Interviewer: The target is an anti-sigma factor antagonist from Bacteroidales, possibly just one domain of it: MEIEILKEDNKLRIIPKGRLDTSAATEFDSKVASAGEKIDTDVEIDCHELEYISSSGLRSFISILKKARENDKKVTVNGLTPQLKSIFDMTGFSKLFNI

The starting nanobody, numbered sequentially like the target, is: QVQLQESGGGLVQAGGSLRLSCAASGSDEDYLVVGWYRQAPGKQRELVAAILLDFFMIYANSVKGRFTISRDNAANTVYLQMNSLKPEDTAVYYCNVFVATDDDEFELYWGQGTQVTVSS

Designer: Every structure and change in binding here is a computer prediction, with nothing measured in a lab.

Interviewer: What happens with isoleucine in place of Val33 in the binder's CDR1 and leucine in place of Asp104 in CDR3?

Designer: Predicted affinity falls sharply, and the variant has no reliable pose. Val33 rests against the target's Thr91, while Asp104 hydrogen-bonds to its Thr22, Ser54, Ser55 and Ser56. Leucine's side chain cannot make those bonds, a plausible cost.

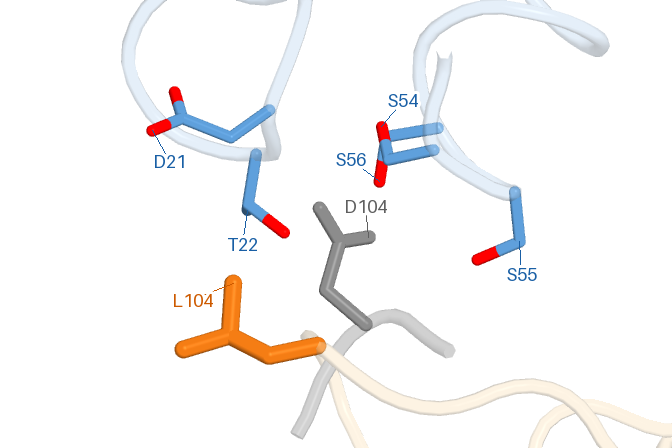
Leucine in place of Asp104, overlaid on the earlier pose near target Thr22 and Ser54 to Ser56, with the old side chain gray, the new orange and the target blue. The close-ups each come from a single predicted structure, whose polar contacts are dashed; the text goes by what most predictions agree on, which may be fewer bonds.

Interviewer: And isoleucine in place of Val33 with histidine in place of Phe56, in CDR2?

Designer: It scores far below the start, again without a trustworthy pose. Phe56 lies against the target's Ile62, Leu65, Lys66, Arg69 and Leu96. Polar histidine may suit that largely greasy surface poorly, though isoleucine, shared by both variants, could be responsible.

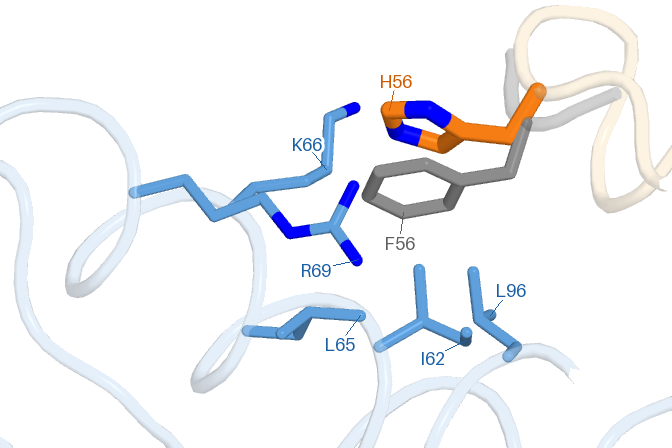
Histidine in place of Phe56, overlaid on the earlier pose near target Ile62, Leu65 and Leu96.

Interviewer: What about phenylalanine in place of Leu52 in CDR2 and alanine in place of Leu108 in CDR3?

Designer: The modelled interaction gets stronger, making this the running best. The ring keeps leucine's contacts with target Phe93 and Leu96 and adds Gly92, perhaps filling that hydrophobic patch better. Leu108 only grazes target Met90, so alanine gives up little.

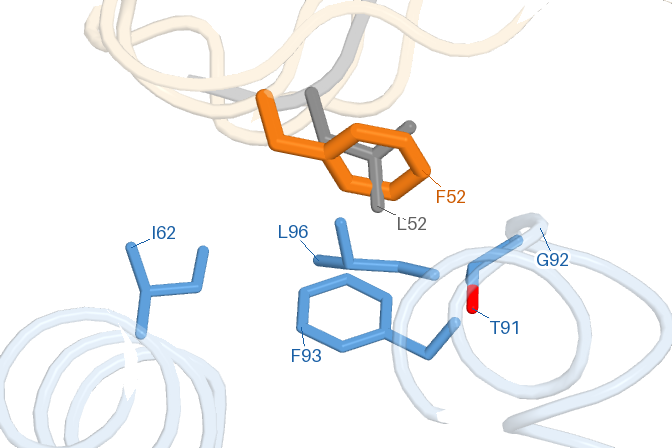
Phenylalanine in place of Leu52, beside target Gly92, Phe93 and Leu96.

Interviewer: Within CDR2, how do leucine in place of Asp54 and tyrosine in place of Phe56 fare?

Designer: Far below the running best. Neither residue at 54 holds a steady contact, and tyrosine keeps the ring's packing while adding a hydrogen bond to the backbone of target Lys66. The contacts don't explain the drop.

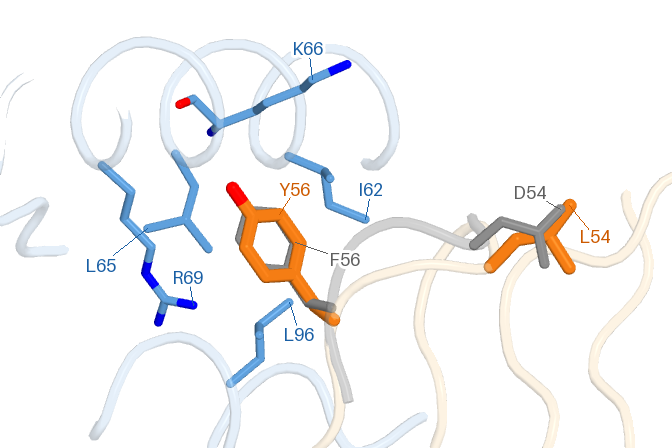
Tyrosine in place of Phe56 and leucine in place of Asp54, with target Ile62, Lys66 and Arg69.

Interviewer: Suppose tyrosine in place of Phe56 comes with serine in place of Asp30, in CDR1?

Designer: Predicted affinity drops steeply. Neutral serine loses aspartate's salt bridge to target Arg59. Tyrosine hydrogen-bonds to target Arg69 but slips off Ile62 and Lys66, so either change could contribute.

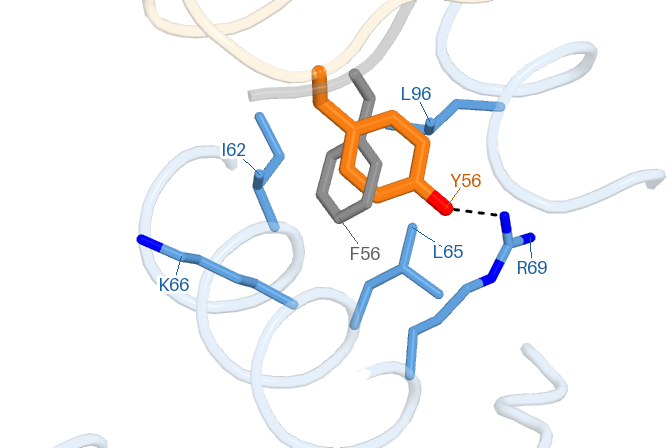
Tyrosine in place of Phe56, with target Ile62, Lys66 and Arg69.

Interviewer: Take tyrosine in place of Leu32 in CDR1 and aspartate in place of Leu53 in CDR2.

Designer: The modelled interaction gets much weaker. Tyr32 loses leucine's contacts with target Leu58 and Phe93. Asp53 forms salt bridges with target Arg59 and Lys66, but sits against Ile62, where shielding a charge from water may be costly.

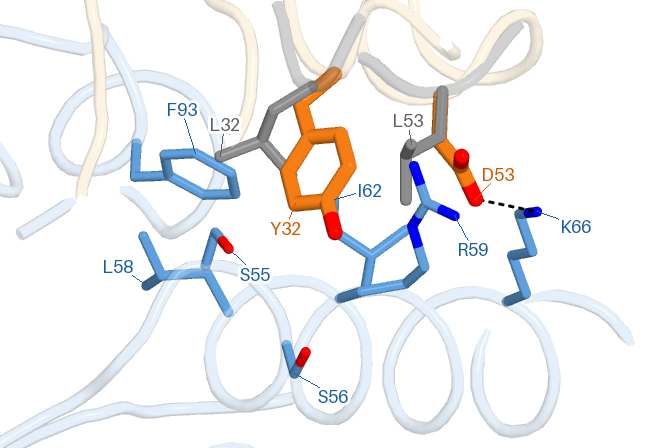
Tyrosine in place of Leu32 and aspartate in place of Leu53, with target Leu58, Arg59, Lys66 and Phe93.

Interviewer: What of tryptophan in place of Phe52 and tyrosine in place of Ile58, both in CDR2?

Designer: That scores well below the running best. Tryptophan adds target Ile62 and a hydrogen bond to Thr91's backbone, while Tyr58 keeps target Lys95 but loses Leu96. The binder's Asp30 also loses its salt bridge, so the added bulk may displace neighbouring loops.

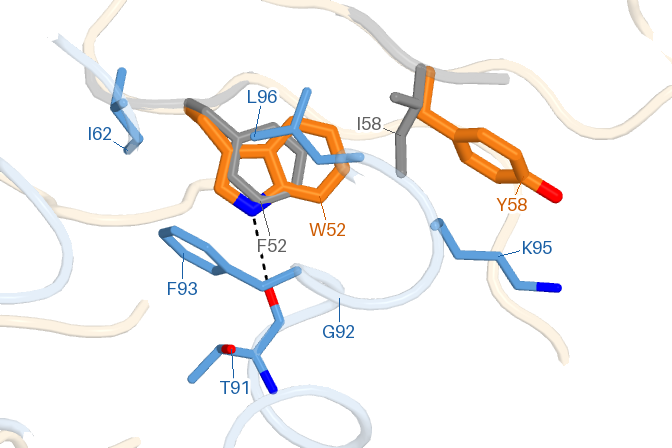
Tryptophan in place of Phe52 and tyrosine in place of Ile58, with target Thr91, Lys95 and Leu96.

Interviewer: And leucine in place of Phe52, glutamate in place of Tyr59 in CDR2, and leucine in place of Glu105 in CDR3?

Designer: Predicted affinity falls. Leu52 gives up target Gly92, and Leu105 trades a hydrogen bond with target Tyr52 for packing against Ile53 and Ile87. Either residue at 59 merely brushes target Lys95, so the other changes seem likelier causes.

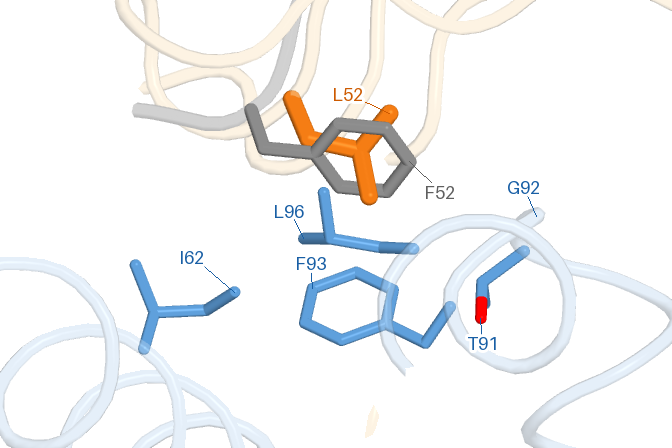
Leucine in place of Phe52, near target Gly92, Phe93 and Leu96.

Interviewer: How about proline in place of Leu53, leucine in place of Asp54 and tyrosine in place of Ile58?

Designer: This variant scores above the running best and replaces it. Proline retains target Arg59 and Ile62 and may stiffen CDR2. Leu54 reaches target Ile62 and Lys66, where aspartate had no lasting contact, while Tyr58 keeps only Lys95. Both Leu54 and Tyr58 appear in earlier, lower-scoring variants, so context evidently matters.

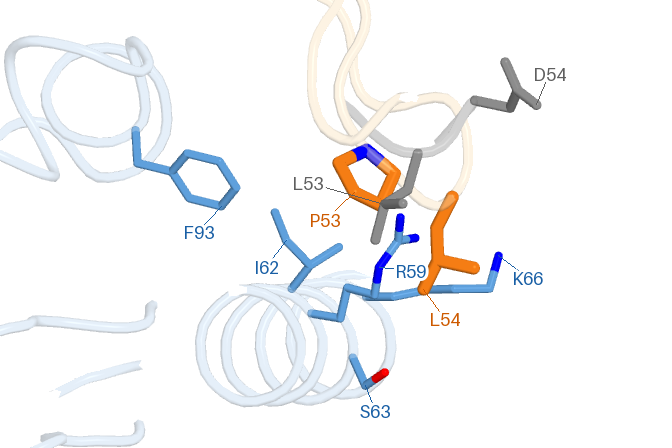
Proline in place of Leu53 and leucine in place of Asp54, with target Arg59, Ile62 and Lys66.

Interviewer: Now isoleucine in place of Asp28 in CDR1, leucine in place of Phe52 and glycine in place of Asp104?

Designer: There is a large fall in predicted affinity. Position 28 stays clear of the target, and Leu52 again loses target Gly92. Glycine removes a like charge near target Asp21 and makes backbone hydrogen bonds, but forfeits those to Thr22 and may loosen CDR3.

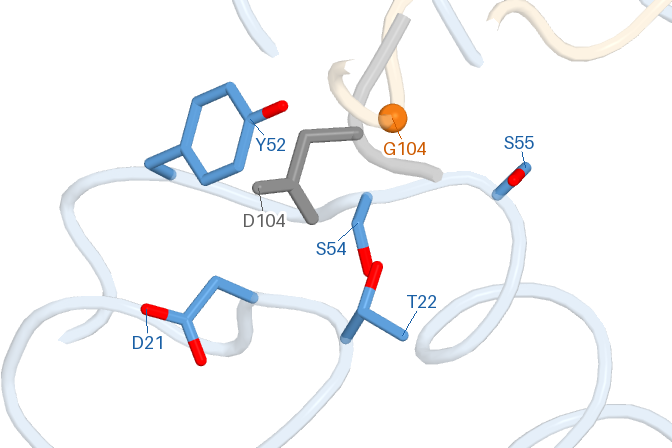
Glycine in place of Asp104, with target Asp21, Thr22, Tyr52 and Ser55.

Interviewer: What comes of leucine in place of Val33, aspartate in place of Pro53 and threonine in place of Phe106, in CDR3?

Designer: A far weaker modelled interaction. Small, polar threonine touches target Ser55 instead of the ring's Ile87 and Thr91. Leu33 loses target Phe93, and Asp53 pairs with target Arg59 but leaves Ile62. The salt bridge apparently cannot repay so much lost packing.

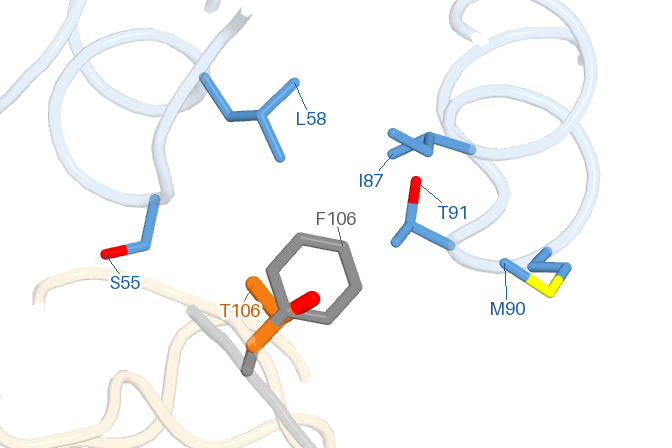
Threonine in place of Phe106, with target Ser55, Ile87 and Thr91.

Interviewer: Consider valine in place of Leu32 with, in CDR3, valine in place of Phe98 and serine in place of Asp103.

Designer: Predicted affinity rises, and this becomes the running best. Val98 still meets target Met90 and Thr91, Val32 retreats from Arg59 and Phe93 to skim Ser55 and Leu58, and position 103 makes no steady contact. Smaller side chains may let CDR2 settle closer: Phe52 gains target Ile62, Pro53 gains Phe93 and Leu54 gains Arg59. Asp30's salt bridge and Asp104's bond to target Thr22's backbone disappear, so neither seems essential.

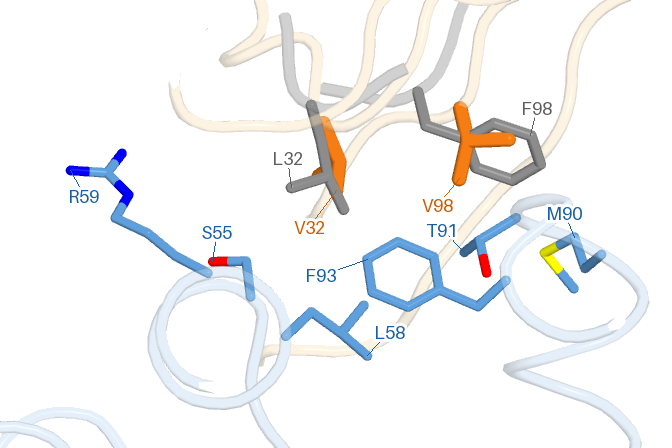
Valine in place of both Leu32 and Phe98, with target Leu58, Met90, Thr91 and Phe93.

Interviewer: What about leucine in place of Val98 and isoleucine in place of Glu107, also in CDR3?

Designer: It scores far below the running best. Leucine touches the same target Met90 and Thr91, Ile107 drops glutamate's faint contact with Met90, and Asp104 loses a hydrogen bond to target Tyr52. These modest shifts hardly explain the size of the fall.

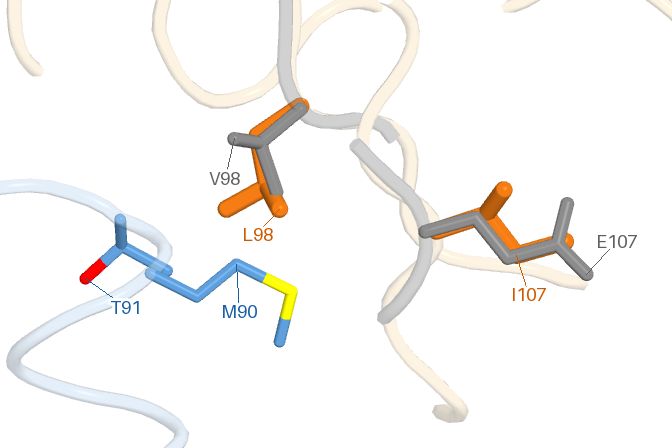
Leucine in place of Val98 and isoleucine in place of Glu107, with target Met90 and Thr91.

Interviewer: And aspartate in place of Phe56 with alanine in place of Val98?

Designer: The modelled interaction weakens greatly. Aspartate gains a salt bridge to target Arg69 but abandons Leu65 and Leu96, and alanine no longer reaches target Met90. Both changes uncover hydrophobic surface, a likely reason.

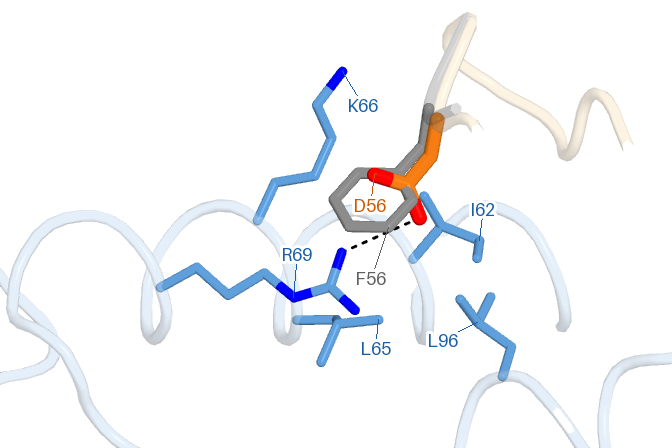
Aspartate in place of Phe56, with target Leu65, Arg69 and Leu96.

Interviewer: How do phenylalanine in place of Val33 and tyrosine in place of Phe52 do?

Designer: Predicted affinity is much lower. Phe33 presses against target Thr91 and Gly92, where valine only skims Thr91 and Phe93. Tyr52 keeps its packing and hydrogen-bonds to the backbone of target Gly92. Crowding there is possible, but the contacts give no clear cause.

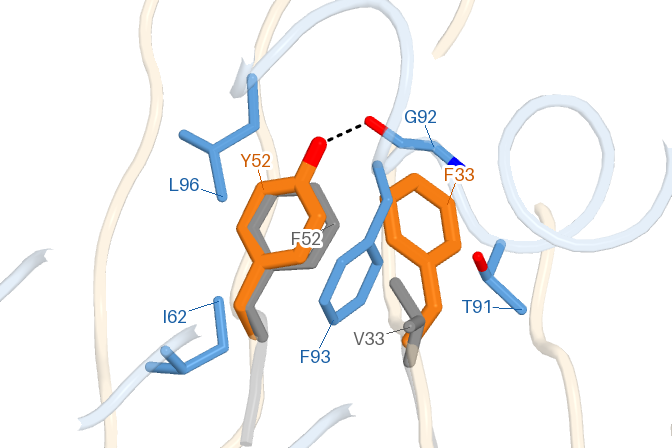
Tyrosine in place of Phe52 and phenylalanine in place of Val33, with target Thr91, Gly92 and Phe93.

Interviewer: What happens with leucine in place of Val32, tryptophan in place of Phe52 and valine in place of Leu54?

Designer: The variant scores a long way below the running best. Leu32 reaches target Arg59, Thr91 and Phe93, and tryptophan again bonds to Thr91's backbone. But Val54 swaps target Arg59, Ile62 and Ser63 for Lys66, and Pro53 loses its packing, suggesting CDR2 is pushed out of position.

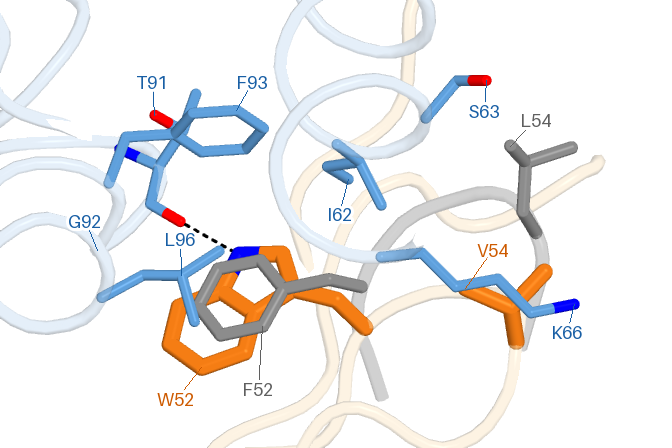
Tryptophan in place of Phe52 and valine in place of Leu54, with target Ile62, Lys66 and Thr91.

Interviewer: Take tyrosine in place of Phe56 and arginine in place of Tyr58.

Designer: The modelled interaction gets weaker. Tyr56 loses target Arg69. Arg58 keeps target Leu96 and hydrogen-bonds to the backbone of Lys95, though a positive charge beside that lysine may be unfavorable.

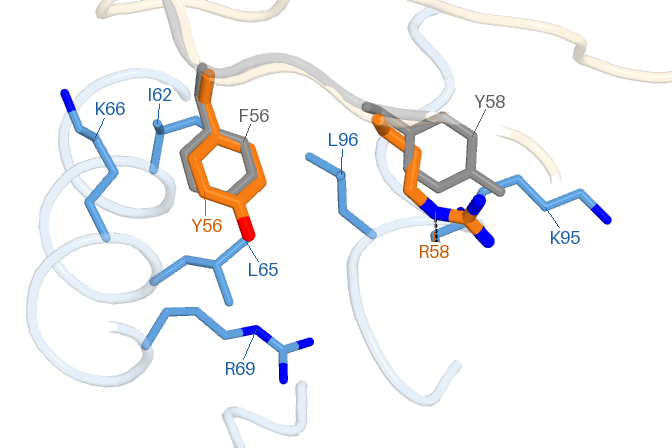
Tyrosine in place of Phe56 and arginine in place of Tyr58, with target Arg69, Lys95 and Leu96.

Interviewer: And tyrosine in place of Pro53, glutamine in place of Phe56 and leucine in place of Tyr58?

Designer: Predicted affinity falls heavily. Tyr53 adds target Leu58 and a hydrogen bond to Ser55's backbone, and the binder's Leu58 adds target Lys95. However, glutamine loses target Leu65, Lys66 and Arg69, and Leu54 loses its packing, which probably outweighs those gains.

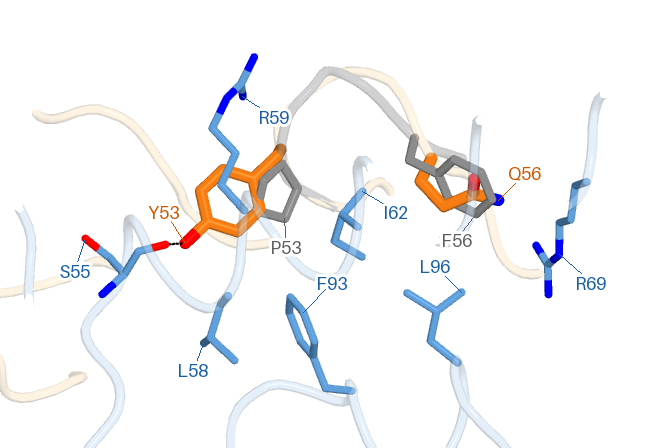
Glutamine in place of Phe56 and tyrosine in place of Pro53, with target Ser55, Ile62 and Arg69.

Interviewer: What of valine in place of Leu54 and threonine in place of Val98?

Designer: It scores far below the running best. The shorter Val54 keeps target Ile62 but loses Arg59 and Ser63. Threonine, shaped like valine but polar, loses target Met90. Thinner hydrophobic packing at both sites may account for it.

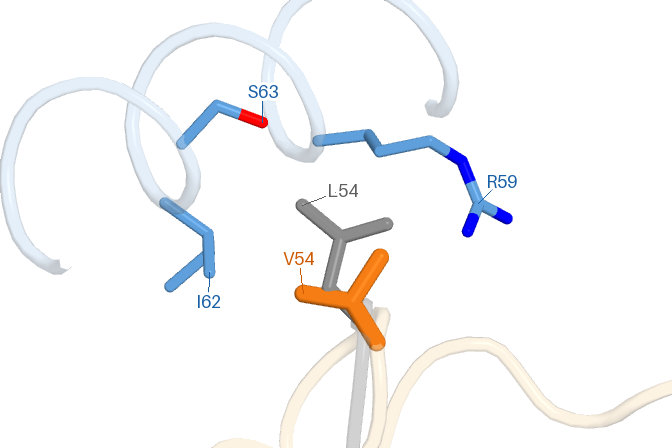
Valine in place of Leu54, with target Arg59, Ile62 and Ser63.

Interviewer: Which design comes out best overall?

Designer: The one carrying Val32, Phe52, Pro53, Leu54, Tyr58, Val98, Ser103 and Ala108. It scores far above the start, with a confidently predicted interface: QVQLQESGGGLVQAGGSLRLSCAASGSDEDYVVVGWYRQAPGKQRELVAAIFPLFFMYYANSVKGRFTISRDNAANTVYLQMNSLKPEDTAVYYCNVVVATDSDEFEAYWGQGTQVTVSS

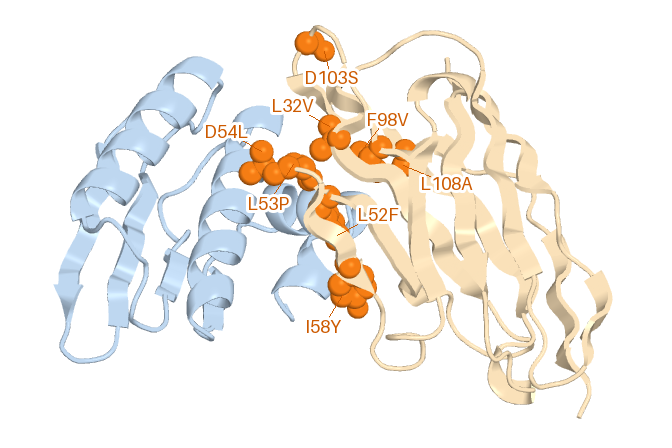
The final complex, with the target pale blue, the binder pale orange and side chains that differ from the start as orange spheres.

Interviewer: So what does this target want from a binder?

Designer: The predictions favor well-fitted hydrophobic side chains against its helices, though changes always come in groups, so individual preferences are inferred. CDR2 carries much of the interface. Phenylalanine at 52 covers target Ile62, Gly92, Phe93 and Leu96, and another at 56 spans Ile62, Leu65, Lys66, Arg69 and Leu96. Pro53 and Leu54 lie against target Arg59 and Ile62, with Tyr58 on Leu96.

In CDR3, the predictions favor compact, nonpolar valine at 98 against target Met90 and Thr91, phenylalanine at 106 against Leu58 and Ile87, and aspartate at 104, hydrogen-bonding to target Tyr52. In CDR1, they favor keeping 32 and 33 small.

What they suggest avoiding is extra bulk at 33, tryptophan or tyrosine at 52, shortening Leu54, and more polar residues at 56. Above all, they discourage trading hydrophobic packing for a salt bridge to the target's arginines or lysines.